Biochemist: Which surface does this minibinder cover? The target is a DUF4258 domain-containing protein from Hyphomicrobiales.

Target sequence: MSNILRRVQTLVRSGDYIVSRHGFRELAADDIVAEEALGGIEAAFVVEEYLESRKEPSVLVLQYDRGGRPIHVMWGVPRNAGRPAILVTAYRPAPERWSNDFKRRLK

Starting binder: QPMTKFEKIDKVFDKIEEALKDKGDSIDFYINQNTLYIDLDGKFRLSIYINKDGKIEVKPKDEKSKEIEPLVLELIEELKEILQ

Structural biologist: It covers a strand, Y17 to S20, and the helix that follows, with R21, F24, R25 and A28. The binder's first strand, residues 29 to 32, pairs with the target's backbone. Its first helix lays F6, I9 and F13 against target F24 and points D10, D14 and E17 toward target R21. The structures and the effects on binding are all computed, and none has been checked by experiment. Each step is compared with the reference, the best design so far.

Biochemist: What happens with D to N at binder position 10, together with Q to E at position 33?

Structural biologist: Predicted affinity is lower. In the reference, D10 forms salt bridges with target R21 and R25 and a backbone hydrogen bond to R21, while Q33, in a loop, only grazes target Y17. The variant has no reliable bound arrangement. Losing the charge at 10 is a plausible cause, but this step cannot separate the two substitutions. Neither is kept.

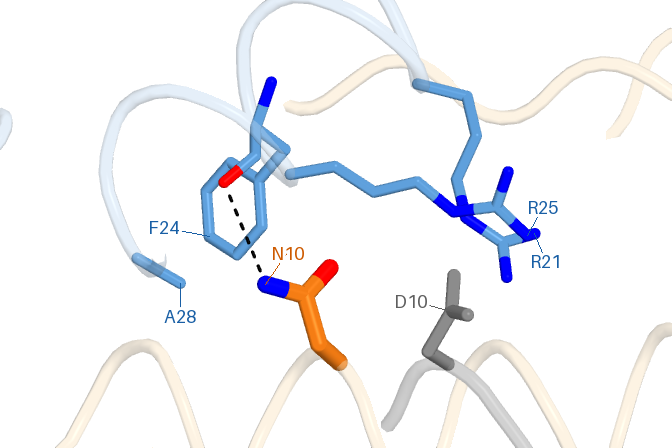
D to N at binder position 10, with the old side chain gray, the new one orange, and target R21, F24, R25 and A28 blue. These views use one predicted model apiece and draw its polar contacts as dashes; the text counts only contacts that most of the models share.

Biochemist: And D to A at position 39, in the binder's second strand?

Structural biologist: That is predicted to be helpful, and A39 enters the reference. Neither residue makes lasting contact with the target, and elsewhere binder F13 stops resting against target F24. The contacts don't explain the gain.

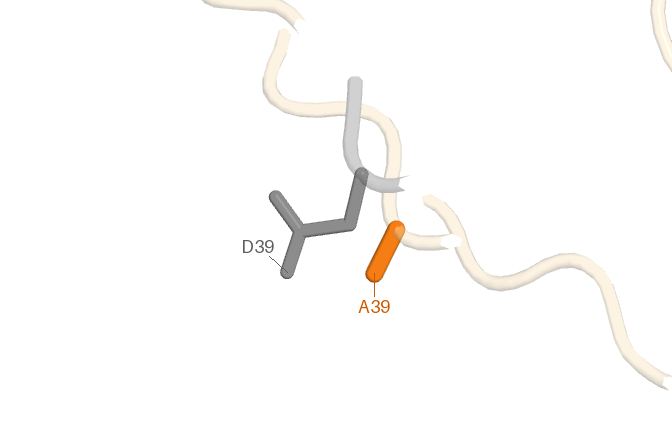
D to A at binder position 39, with no target residue near enough to draw.

Biochemist: What about Y to W at position 30?

Structural biologist: The binder is much less likely to bind, by the model, so Y30 stays. From the first strand, the tyrosine lies against target I18, S20 and I86. With tryptophan, the model cannot place the binder confidently. I infer that the larger double ring fits this patch poorly.

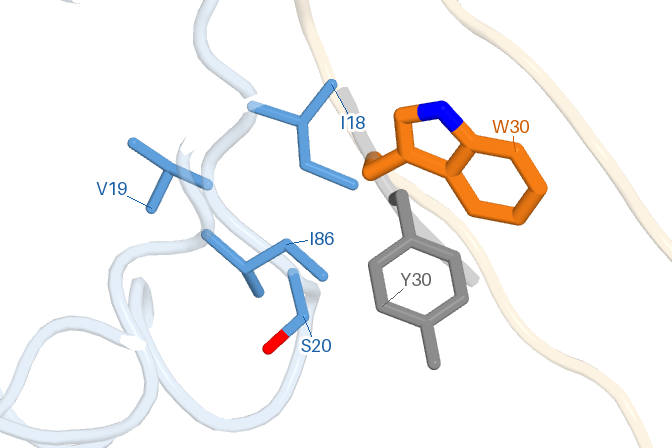
Y to W at binder position 30, with target I18, V19, S20 and I86.

Biochemist: How does N to H at position 32 fare?

Structural biologist: It lowers predicted affinity and is dropped. N32, at the end of the first strand, hydrogen bonds to the backbone of target G15 and Y17. Histidine leaves the docking uncertain. It can make hydrogen bonds too, but its ring probably cannot reproduce the geometry of the small amide.

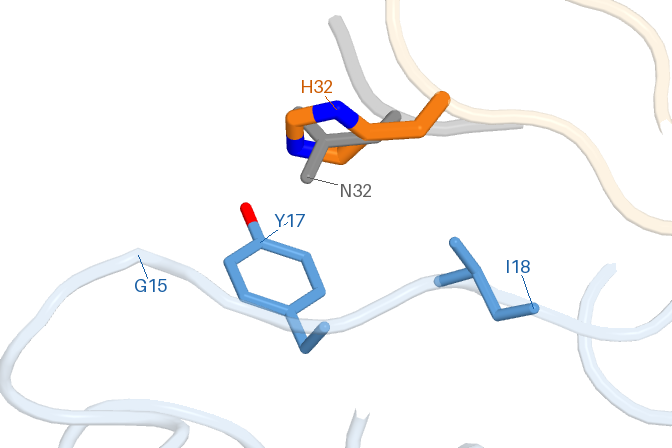
N to H at binder position 32, with target G15, Y17 and I18.

Biochemist: And D to I at position 10?

Structural biologist: The model finds that very harmful, and the reference keeps D10. Isoleucine has no charge to replace the aspartate's salt bridges with target R21 and R25, and no convincing complex emerges. A branched hydrocarbon seems a poor partner for these arginines.

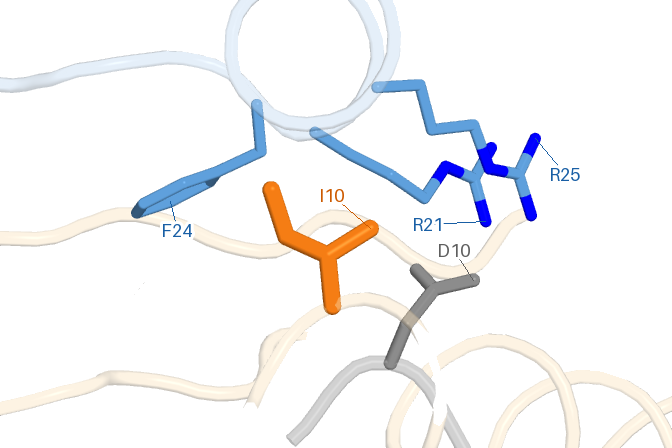
D to I at binder position 10, with target R21, F24 and R25.

Biochemist: What does I to V at position 31 do?

Structural biologist: Predicted affinity is higher, so V31 is carried forward. Both residues pair backbone to backbone with target V19. The isoleucine also leans on target F24, whereas the valine nestles against V19 itself. Valine suits a strand well, and being one carbon smaller may let the paired strands settle more comfortably.

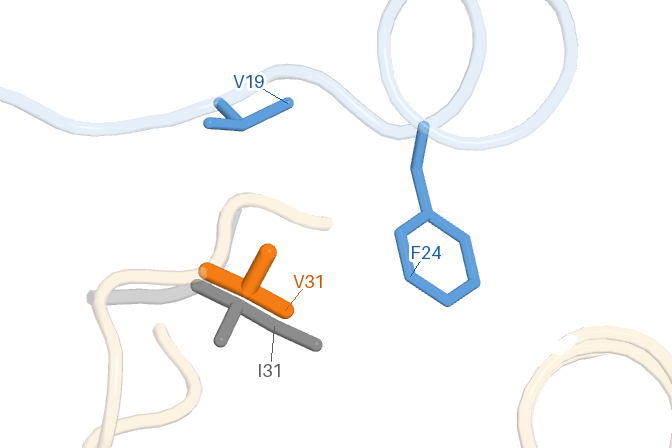
I to V at binder position 31, with target V19 and F24.

Biochemist: What about D to N at position 10 on its own?

Structural biologist: Binding becomes far less likely, by the model, and the substitution is rejected. Where D10 engages target R21 and R25, N10 yields no dependable complex. Asparagine is nearly the same size and shape as aspartate but neutral, so this comparison points to the negative charge as the feature that matters.

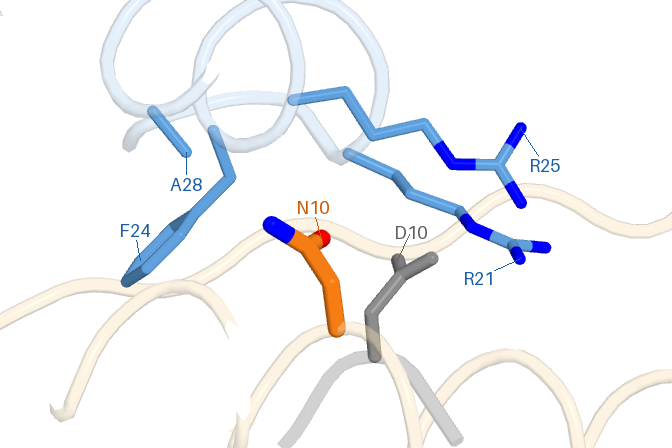
D to N at binder position 10, with target R21, F24, R25 and A28.

Biochemist: And N to V at position 32?

Structural biologist: Predicted affinity falls sharply, so N32 remains. In this reference it rests against target Y17 and hydrogen bonds to its backbone. With valine, whose side chain cannot make such a bond, the binder's placement is unresolved. Taken with histidine, this suggests that the site needs both polarity and a particular shape.

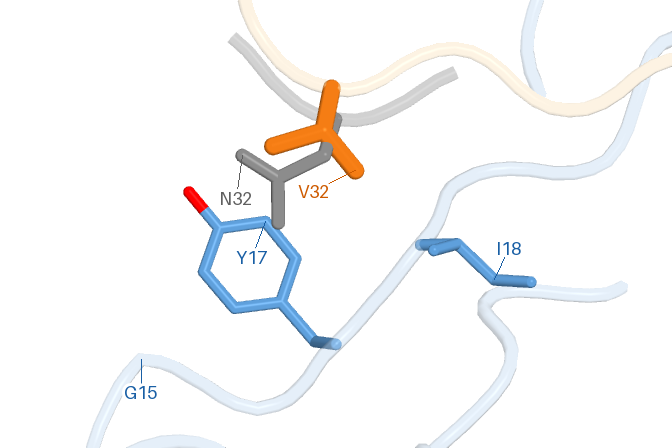
N to V at binder position 32, with target G15, Y17 and I18.

Biochemist: What comes of T to G at position 35?

Structural biologist: This binder is more likely to bind, by the model, and becomes the reference. Position 35, in the second strand, has no consistent target contact with either residue. Nearby, though, binder Q33 gains a hydrogen bond to target Y17. Glycine's backbone freedom may let the adjoining loop adjust, which would be an indirect effect.

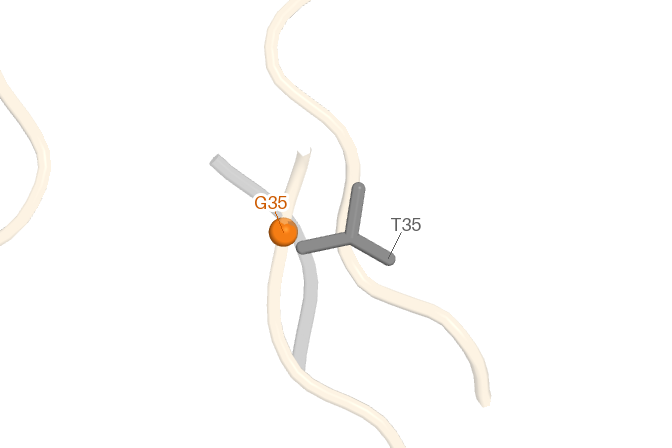
T to G at binder position 35, with no target residue near enough to draw.

Biochemist: With G35 in place, what does D to N at position 10 do?

Structural biologist: It is predicted to be strongly harmful and is discarded. D10 still bridges to target R21 and R25 in the reference, and the neutral amide again leaves the binder without a clear position. The glycine evidently does not compensate.

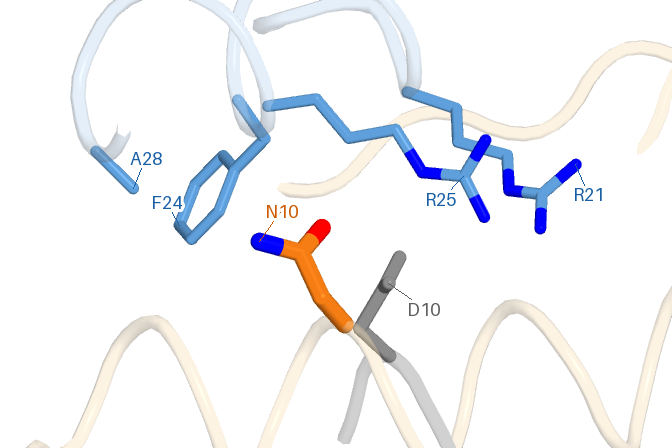
D to N at binder position 10, with target R21, F24, R25 and A28.

Biochemist: How about D to E at position 14?

Structural biologist: Predicted affinity is much lower, and D14 is retained. From the first helix, the aspartate forms a salt bridge with target R21, while glutamate only brushes R21 and R25. The charge is the same, so the extra methylene probably puts the carboxylate in the wrong place for pairing.

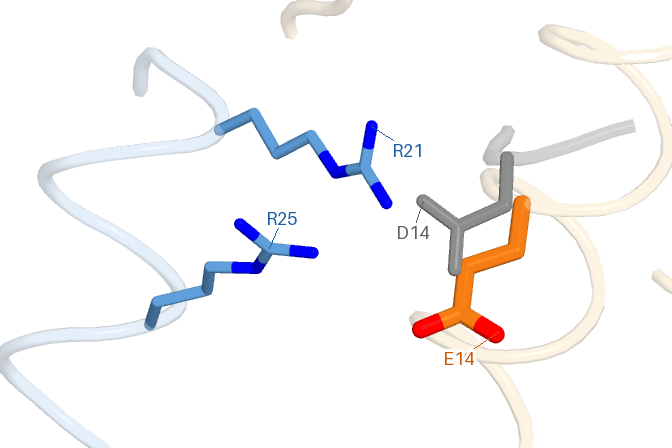
D to E at binder position 14, with target R21 and R25.

Biochemist: And D to M at position 10?

Structural biologist: The model makes binding much less likely, so the reference is unchanged. D10 both lies against target R25 and pairs with the charges of R21 and R25. Methionine is flexible and could in principle lie along an arginine, yet no trustworthy complex results. Like asparagine and isoleucine, it lacks the charge.

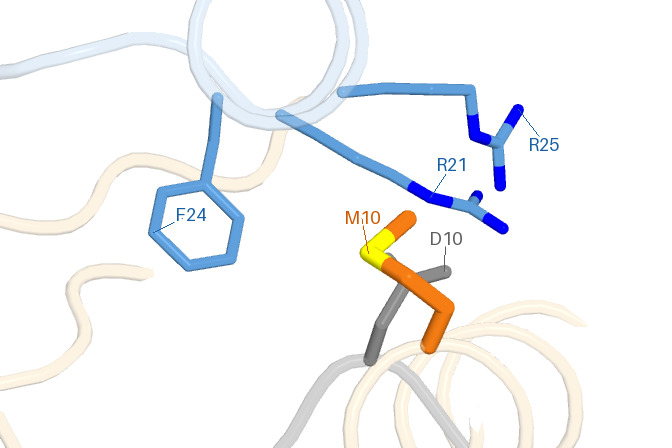
D to M at binder position 10, with target R21, F24 and R25.

Biochemist: What about E to P at position 17?

Structural biologist: That is very harmful in the prediction, and E17 stays. The glutamate makes a salt bridge with target R21, and with proline the model finds no settled binding mode. Proline removes the charge and also tends to disrupt a helix, so either effect could be responsible.

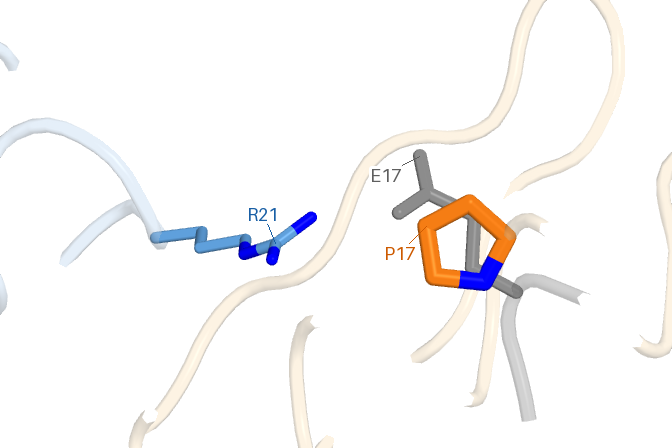
E to P at binder position 17, with target R21.

Biochemist: What happens with F to L at position 29, together with E to K at position 81?

Structural biologist: Predicted affinity is much higher, and both substitutions join the reference. Like the phenylalanine, L29 pairs backbone to backbone with target R21 and sits against that residue. Position 81, in the second helix, has no regular target contact before or after. These unchanged contacts don't account for the gain, and neither substitution can be credited alone.

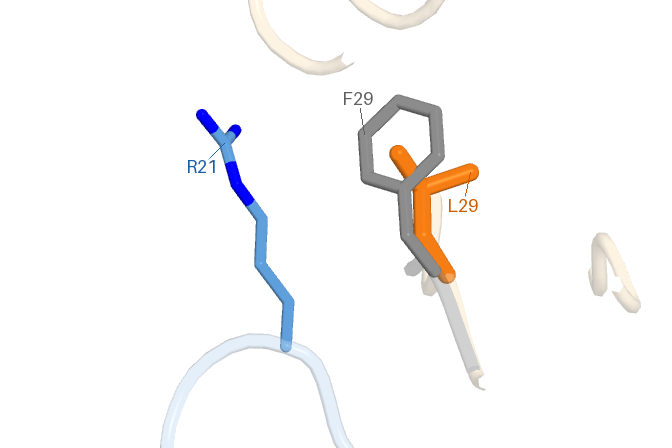
F to L at binder position 29, with target R21.

Biochemist: And L to Y at position 29?

Structural biologist: This makes the binder far less likely to bind, by the model, so L29 is kept. The leucine's backbone pairing and packing with target R21 give way to an uncertain complex. Phenylalanine made those same contacts earlier, so a ring can fit. Tyrosine's added hydroxyl may be the difficulty.

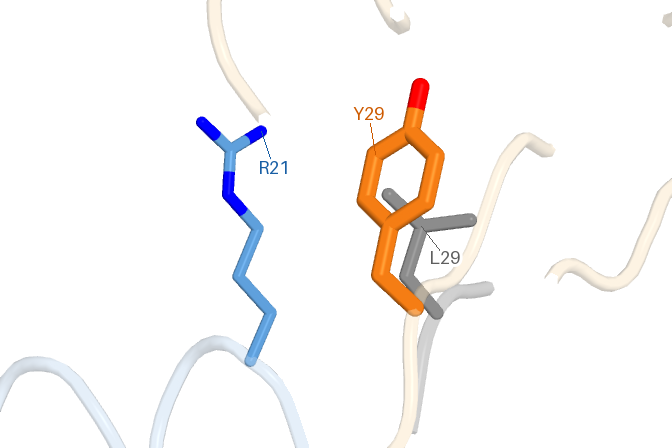
L to Y at binder position 29, with target R21.

Biochemist: What about L to V at position 29?

Structural biologist: Predicted affinity drops steeply, and the leucine stays. With valine, the binder cannot be reliably positioned. Valine is shorter and branches next to the backbone, so it may not reach along target R21 as leucine and phenylalanine do.

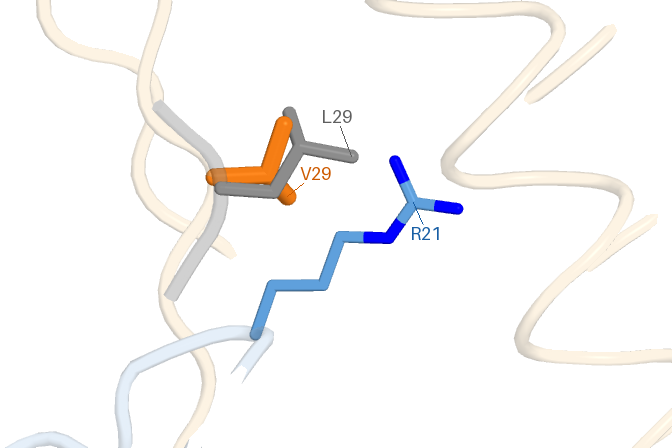
L to V at binder position 29, with target R21.

Biochemist: And D to N at position 10, with L29 and K81 present?

Structural biologist: It is predicted to be severely harmful and is not adopted. The reference keeps the salt bridges from D10 to target R21 and R25, while the asparagine variant has no well-defined bound state. The dependence on this aspartate appears to survive the changes elsewhere.

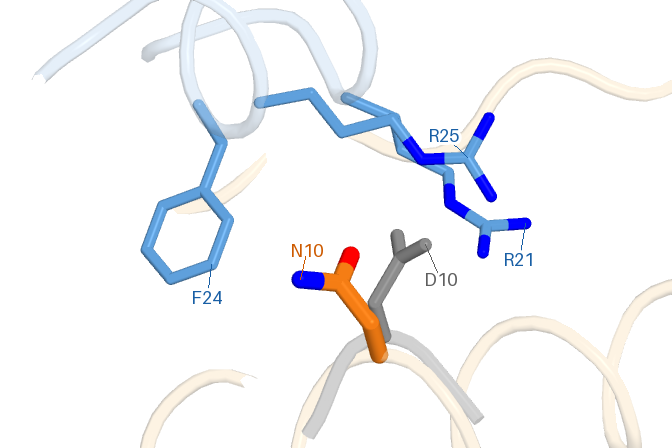
D to N at binder position 10, with target R21, F24 and R25.

Biochemist: Which design comes out best overall?

Structural biologist: The one carrying L29, V31, G35, A39 and K81. Its predicted affinity is much higher than that of the starting binder, and its interface is modelled with confidence.

Final binder: QPMTKFEKIDKVFDKIEEALKDKGDSIDLYVNQNGLYIALDGKFRLSIYINKDGKIEVKPKDEKSKEIEPLVLELIEELKKILQ

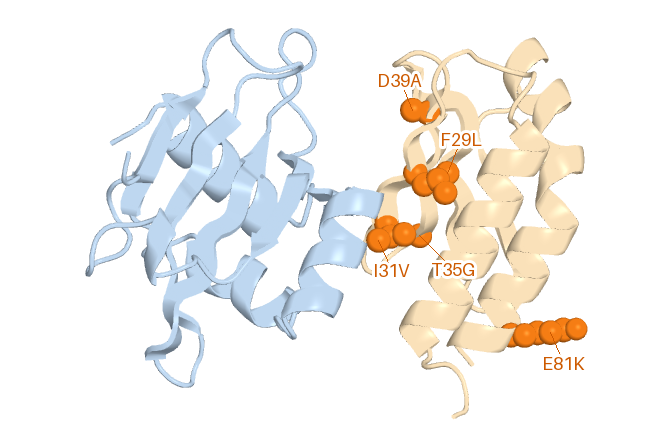
The whole final complex, with the target pale blue, the binder pale orange, and side chains that differ from the start as orange spheres.

Biochemist: So what does this target want from a binder?

Structural biologist: The predictions favor acidic side chains around its arginines. In the final model, binder D10 and D14 each pair with target R21 and R25, and E17 pairs with R21. Beside them, the hydrophobic F6, I9 and F13 cover target F24, though no step varies those three.

They also favor a closely fitted strand. Binder L29 and V31 pair with the backbone of target R21 and V19, with a nonpolar side chain of sufficient reach at 29 and a compact one at 31. Binder Y30 spreads its ring over target I18, V19, S20 and I86, and the small amide of N32 bonds to the backbone of target Y17. Binder Y37 and F44 add packing against target I18. Small residues at 35 and 39 are favored without lasting contacts of their own.

By the model, the things to avoid are a neutral residue at binder position 10, a longer acid at 14, proline at 17, tyrosine or valine at 29, tryptophan at 30, and histidine or valine at 32.